The target was a helix-hairpin-helix protein, with this sequence: MRIFRSSFLAVALSLMLPLSMPAQMASSTKPAAAAAAATDKIDINSATPDQMKAIPGIGDAYAKRIVDGRPYTAKNQLVSRGILPQGVYDKIKDQVIATKPKK

The starting design was an 84-residue minibinder: SSESMKRLRSLLKGLSEKDLKEVVREAAAEMERSSDPRVRDVGDDLEYAEFDNPDEVMEFLNGVPPRPRGAVVDVFIEKAKAAS

In silico complex, binder last:
Amino acid sequence: MRIFRSSFLAVALSLMLPLSMPAQMASSTKPAAAAAAATDKIDINSATPDQMKAIPGIGDAYAKRIVDGRPYTAKNQLVSRGILPQGVYDKIKDQVIATKPKK
Amino acid sequence: SSESMKRLRSLLKGLSEKDLKEVVREAAAEMERSSDPRVRDVGDDLEYAEFDNPDEVMEFLNGVPPRPRGAVVDVFIEKAKAAS
Repeated sequence: MRIFRSSFLAVALSLMLPLSMPAQMASSTKPAAAAAAATDKIDINSATPDQMKAIPGIGDAYAKRIVDGRPYTAKNQLVSRGILPQGVYDKIKDQVIATKPKK
Repeated sequence: SSESMKRLRSLLKGLSEKDLKEVVREAAAEMERSSDPRVRDVGDDLEYAEFDNPDEVMEFLNGVPPRPRGAVVDVFIEKAKAAS
């Protein structure tokens, strides 16, 4: 009787397939796409805090500081204005841009 | 140096907005060709920047790390002289 319980491990694995797939990708984001954000980079003047947090090294606190310091005319202002340490900026600078908002 | 920054500001103030933007674009391209990776990194910071007036360019230059700053300012002076 007791040994019969072992068989259920295999069955449980097969039931999980449908549940894990749907959540992971369909709900990702379909970006507002707009933009032609014609670049592969995150615009620090317009990106959401969640988009910025996707950058390794940018957590909640840094993302909030970036938003609070807008607007930027050049991305190195993240350092010159004291928003990020130089070391953090050096790691992320290739993943971000600063496009000037429309007047 | 401080004197180079003052000289550059003077040159940039003599340019139209169109010429200012061209100077920035040309300076960025020159810096991307530099053998110094620190200068190339500054050039990368410029490729999407838009500056409407000389003061915005000077603010950017004040944000450049000290090590590459002299070389970067010299590139801007060269391009500004060519445009003036």

The site on the target combined helical residues, including Lys75, Asn76, Gln77, Arg81, Tyr89 and Lys93, with loop residues, including Lys41, Thr73, Ala74, Ile97 and Lys100. All structures and binding outcomes described here were computed, not measured. Each mutant was made from the baseline, the best design up to that point, and compared with it. Substitutions always refer to the binder.

The first mutant was D41N+E56D. The backbone of Asp41 hydrogen-bonded to target Lys93, while Glu56 lay against target Thr73 and formed a salt bridge with Lys100. Predicted binding was essentially unchanged, and the baseline stayed. Asn41 kept the backbone bond, and the shorter Asp56 lost Thr73 but still reached Lys100, which may explain the tolerance.

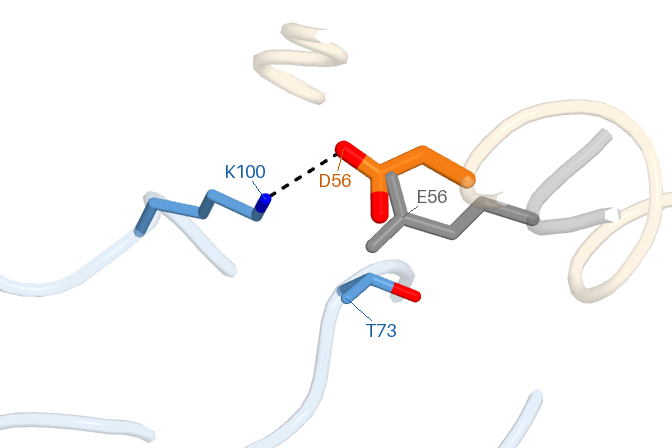
E56D is shown near target Thr73 and Lys100, with the old side chain in gray, the new one in orange and target residues in blue. Throughout, dashed lines are the polar contacts of just the one model drawn; the text counts only contacts that most of the models share.

D41S+Y48G changed Asp41 again, together with Tyr48, a loop residue resting on target Lys41 and Ile97. The pair was predicted to stabilize the complex and became the baseline. Ser41 added a hydrogen bond to target Lys93, whereas Gly48 only grazed the target's Ile97 to Thr99. Binder Asp44 gained a salt bridge to Lys93, Asp45 settled against target Tyr89, and Glu47 against target Lys41. Removing the ring may have let these neighbors seat better, although neither substitution was tested alone.

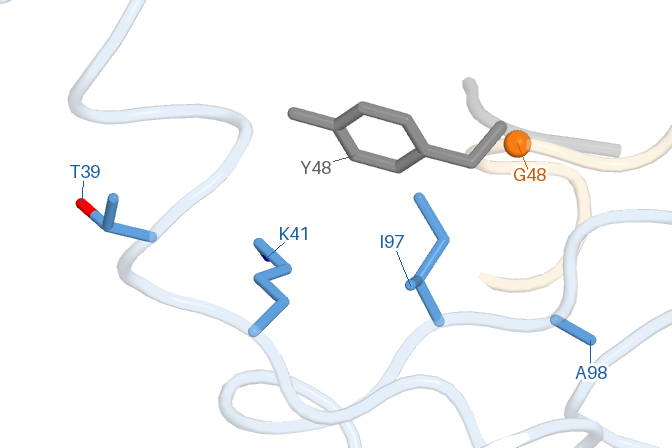
Y48G is shown with target Thr39, Lys41, Ile97 and Ala98.

In D45T+F51K, the replaced Asp45 had contacted target Asn76, hydrogen-bonded to Tyr89 and paired with Lys93, and Phe51 had leaned on target Thr73. The mutant was a far poorer predicted binder, with no reliable placement on the target. Exchanging a carboxylate for a neutral group and adding a positive charge probably suited this lysine-rich surface badly.

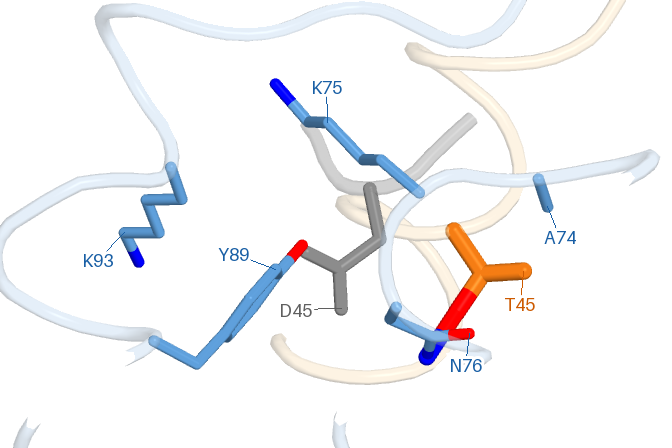
D45T is shown with target Ala74, Lys75, Asn76, Tyr89 and Lys93.

E32L+G48H altered Glu32, which had no lasting target contact, and Gly48, which skimmed the target loop at Ile97. The modelled interaction got much weaker. His48 packed against Ile97, and Leu32 remained out of contact. A bulky residue at 48 may have disturbed the fit of the binder's loop, though Leu32 could have contributed indirectly.

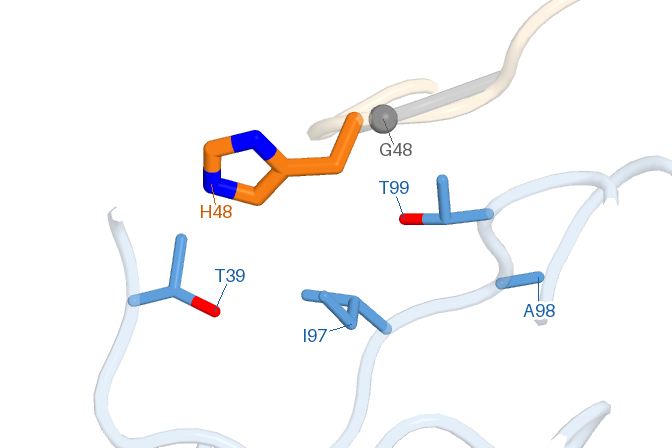
G48H is shown with target Thr39, Ile97, Ala98 and Thr99.

D45P+E56G+F60E replaced the aspartate at target Tyr89 and Lys93, the glutamate paired with target Lys100, and a phenylalanine lying on target Ala74 and Asn76. It was predicted to destabilize the complex severely, and no dependable binding mode emerged. Besides removing these contacts, it put proline and glycine into helices, which both tend to disrupt.

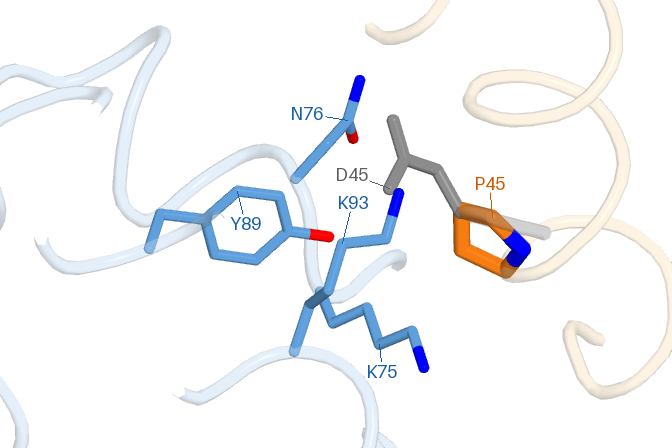
D45P is shown with target Lys75, Asn76, Tyr89 and Lys93, with the mutant overlaid on the baseline pose.

E17K+G48H+P68S combined histidine in place of the lightly touching Gly48 with changes at Glu17 and Pro68, neither in steady contact with the target. This mutant was predicted to bind worse. His48 again met target Ile97, but binder Glu47 lost its salt bridge to target Lys75. A second setback with His48, among different companions, suggested that bulk here cost more than its packing repaid.

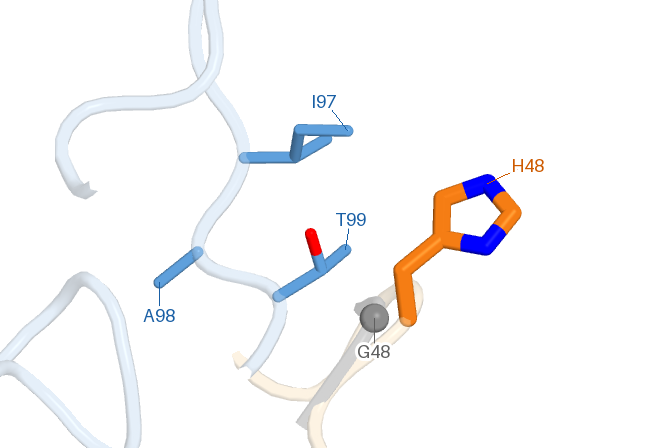
G48H is shown with target Ile97, Ala98 and Thr99.

D45E+G48A+E59L lengthened the acid facing target Tyr89 and Lys93, added a methyl group beside target Ile97, and removed the salt bridge from Glu59 to target Arg81. Predicted binding was greatly impaired, and the binder's position became uncertain. Glu45 retained the charge, so its extra length might have mattered, but either companion could also have been responsible.

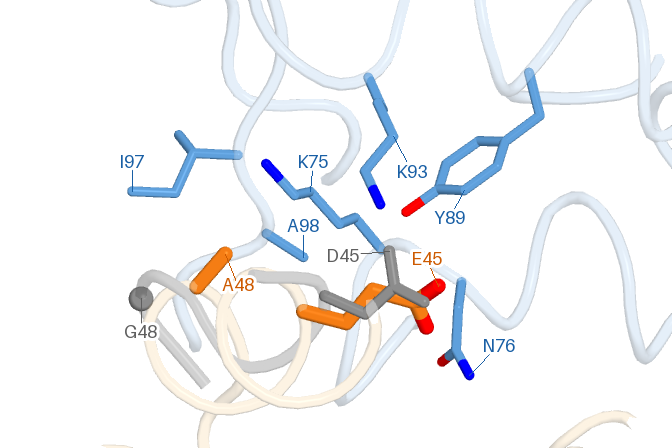
D45E and G48A are shown with target Lys75, Asn76, Tyr89, Lys93, Ile97 and Ala98, with the mutant overlaid on the baseline pose.

In E56K+G63S, the original Glu56 had contacted target Thr73 and Lys100, and Gly63 had brushed target Asn76 and Ser80. The modelled interaction weakened. Ser63 gained a hydrogen bond to Asn76, but Lys56 made only slight contact with Thr73 and had no salt bridge. Since aspartate had been tolerated at 56, the charge reversal near Lys100 was the likelier cause.

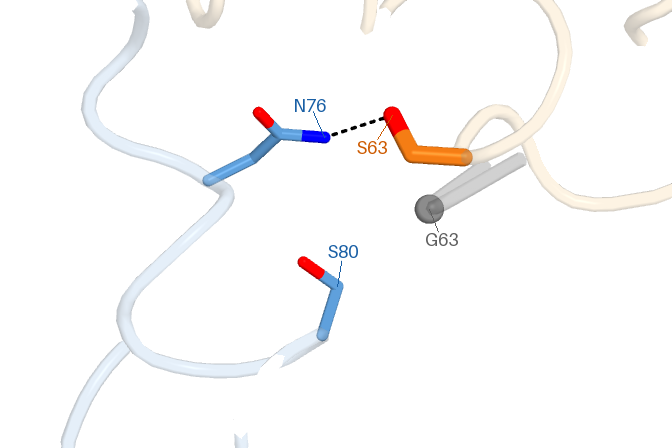
G63S is shown with target Asn76 and Ser80.

E47K+D52N changed two acids in the binder's loop: Glu47, paired with target Lys41 and Lys75, and Asp52, paired with target Lys100. The mutant was predicted to bind much worse and could not be docked with confidence. Neither replacement could form those salt bridges, and Lys47 was probably repelled by the target's lysines.

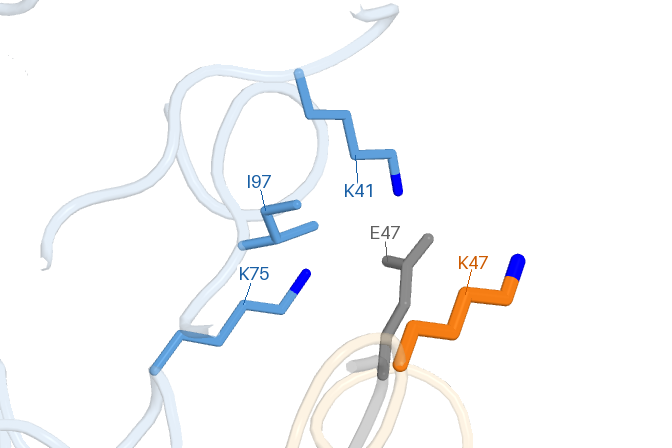
E47K is shown with target Lys41, Lys75 and Ile97.

D45S+E47R took the carboxylates from Asp45, at target Tyr89 and Lys93, and from Glu47, at target Lys41 and Lys75. A large predicted destabilization followed, leaving no credible pose. Serine can hydrogen-bond but is short and uncharged, and arginine presumably brought positive charge into an already positive patch.

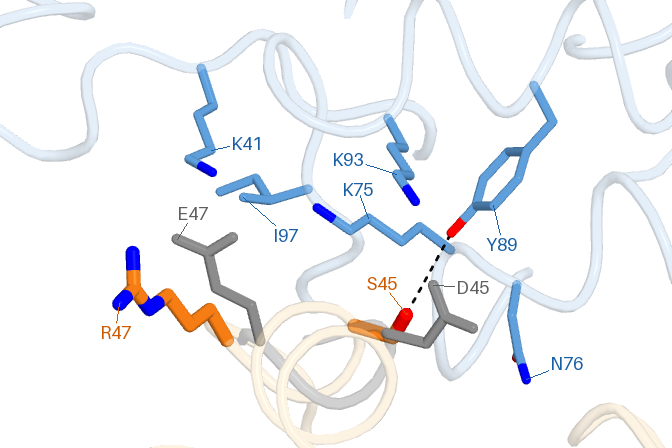
D45S and E47R are shown with target Lys41, Lys75, Asn76, Tyr89, Lys93 and Ile97.

D44Q+D45E+E59V replaced Asp44 and Asp45, both paired with target Lys93, and Glu59, paired with target Arg81. Asp44 had also lain near the like-charged target Asp94. The result was a much poorer predicted binder with no settled orientation. Any relief of repulsion from Asp94 was apparently outweighed by the lost charges, the longer residue at 45, or both.

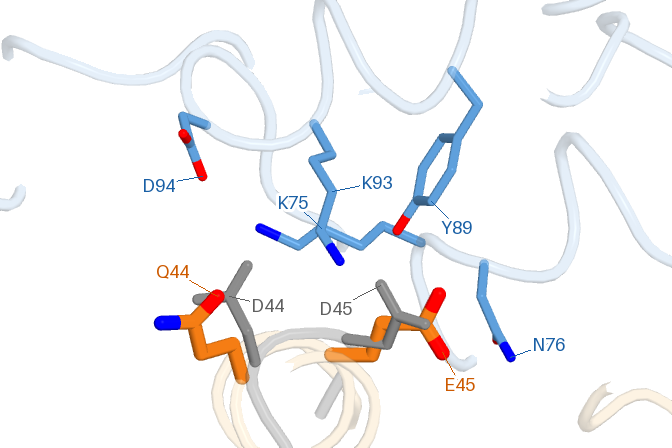
D45E and D44Q are shown with target Lys75, Asn76, Tyr89, Lys93 and Asp94, with the mutant overlaid on the baseline pose.

K21N+S35K changed Lys21 in the binder's second helix and Ser35 in a loop, neither of which touched the target consistently. The pair was predicted to improve binding and was carried forward as the baseline. The new residues made no steady target contact either, so the contacts did not explain the gain.

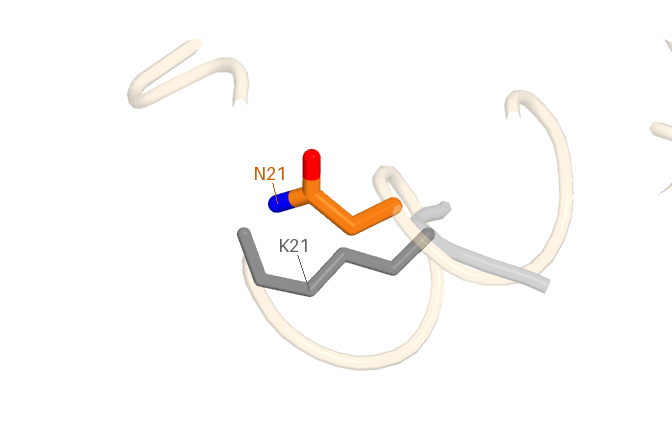
K21N is shown, with no target residue near enough to be drawn.

D44E+D45E lengthened two adjacent acids. In this baseline Asp44 paired with target Lys75 and Lys93, while Asp45 kept its contacts with target Asn76, Tyr89 and Lys93. The modelled interaction became far weaker, and the pose was no longer trustworthy. Both charges were preserved, which suggested that side-chain length mattered at one or both positions.

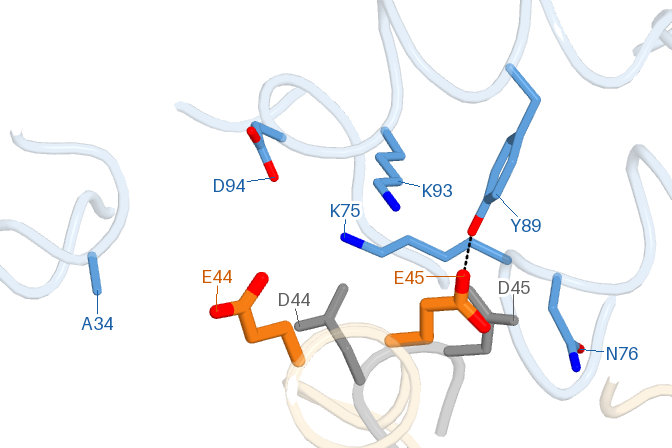
D45E and D44E are shown with target Ala34, Lys75, Asn76, Tyr89, Lys93 and Asp94.

E47Q+E50G+D52S neutralized three loop acids. Glu47 had contacted target Lys41, Lys75 and Ile97, Glu50 had grazed target Thr73 and Lys100, and Asp52 had paired with Lys100. The mutant was predicted to impair binding heavily and gave no reliable complex. No positive charge had been added, so simply losing the loop's acids may have sufficed, although glycine could also have loosened the loop.

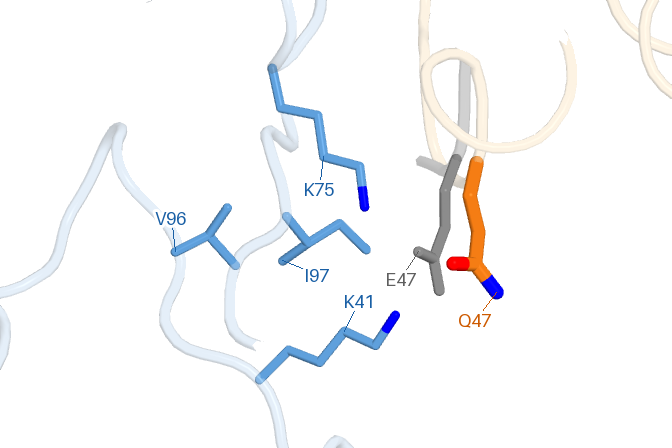
E47Q is shown with target Lys41, Lys75, Val96 and Ile97, with the mutant overlaid on the baseline pose.

S2Y+E22K+D44E changed Ser2 and Glu22, both without steady target contact, and Asp44, which paired with target Lys75 and Lys93 but lay near Asp94. This mutant was a better predicted binder and became the baseline. Glu44 paired with Lys93, no longer engaged Lys75 and avoided the close approach to Asp94, while Tyr2 and Lys22 stayed out of contact. Reduced repulsion may have helped, though the credit could not be assigned. The tolerance of Glu44 also pointed to Glu45 as the likely liability in D44E+D45E.

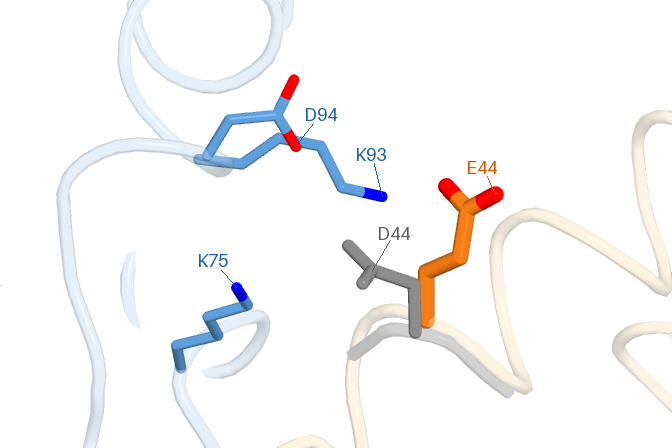
D44E is shown with target Lys75, Lys93 and Asp94.

S41H+E59Y replaced the serine hydrogen-bonded to target Lys93 and the glutamate paired with target Arg81. Predicted binding hardly changed, and the baseline was kept. His41 only brushed Lys93, Tyr59 lightly touched target Gln77 and Arg81, and binder Asp45 lost its salt bridge to Lys93. These interactions seemed dispensable here, and the contacts did not reveal what made up for them.

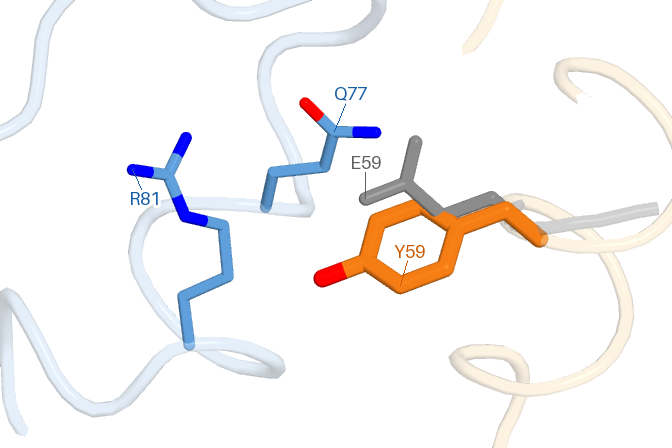
E59Y is shown with target Gln77 and Arg81.

S41P+E47N+F51Y altered Ser41 at target Lys93, Glu47 at target Lys41, Lys75 and Ile97, and Phe51 at target Thr73. The mutant was predicted to bind far worse, with no well-defined placement. Proline may have distorted the helix at position 41, and asparagine lacked the charge and reach of Glu47. The effect of Tyr51 could not be separated.

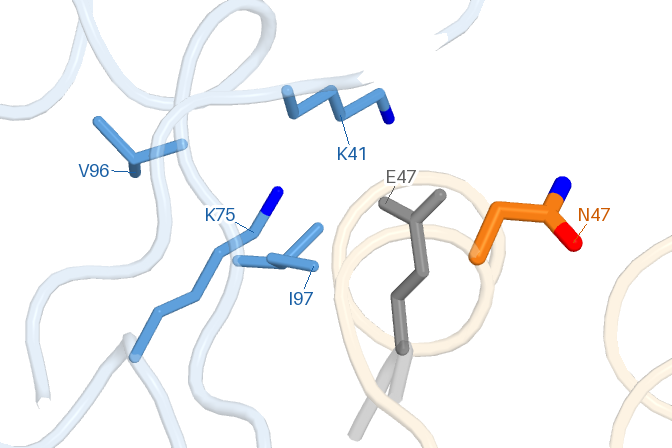
E47N is shown with target Lys41, Lys75, Val96 and Ile97.

D45N+E56H+E59H removed the acids paired with target Lys93, Lys100 and Arg81, respectively. It was predicted to destabilize the complex greatly, and the binding mode was unresolved. Asparagine is close to aspartate in shape and histidine is mostly neutral, so the combined loss of negative charge was a plausible cause.

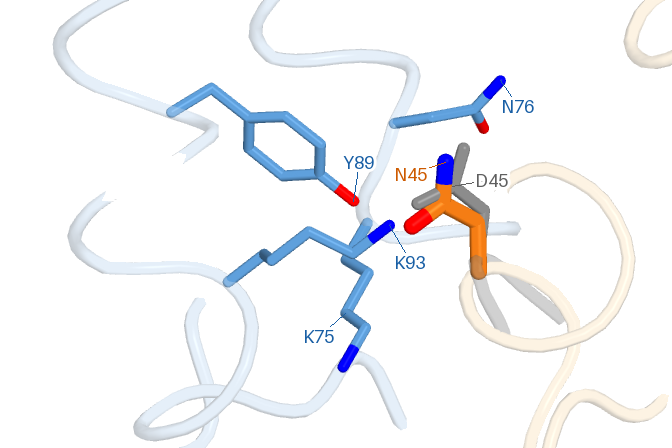
D45N is shown with target Lys75, Asn76, Tyr89 and Lys93, with the mutant overlaid on the baseline pose.

The best design overall carried S2Y+K21N+E22K+S35K+D41S+D44E+Y48G. It was predicted to bind far better than the starting design, with a confidently modelled interface that also included binder Glu17 pairing with target Lys103 and binder Ala49 resting on target Ala74. Its sequence was: SYESMKRLRSLLKGLSEKDLNKVVREAAAEMERSKDPRVRSVGEDLEGAEFDNPDEVMEFLNGVPPRPRGAVVDVFIEKAKAAS

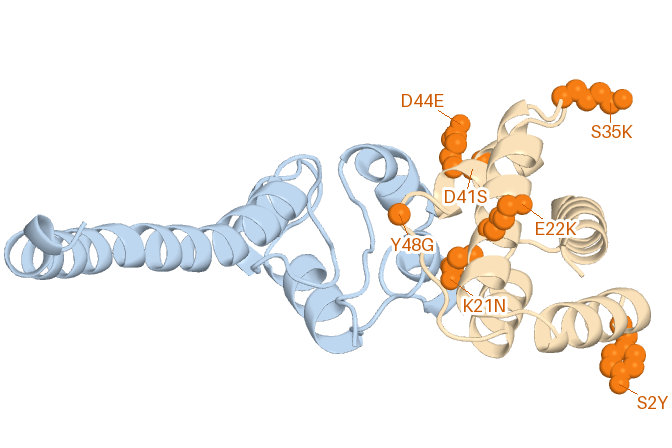
The whole final complex is shown with the target in pale blue, the binder in pale orange and the side chains that differ from the start as orange spheres.

For this target, the predictions favored a binder with acids placed to meet its lysines. The strongest cases were Asp45, at target Asn76, Tyr89 and Lys93, and Glu47, between target Lys41 and Lys75. Every mutant that changed either was a far poorer predicted binder, even with glutamate at 45, although each carried other substitutions too. The predictions also favored an acid at binder position 44 for target Lys93, preferably clear of Asp94, and acids at 52 and 56 for target Lys100, with either length tolerated at 56.

Around these charges, the favored design had serine at 41, glycine at 48, and Phe51 and Phe60 covering target Thr73, Ala74 and Asn76, though the phenylalanines were never tested alone. Positions 41 and 59 accepted some variation. The predictions argued against positive residues facing the target's lysines, neutralizing several acids at once, bulk at 48, and proline in the interface helix.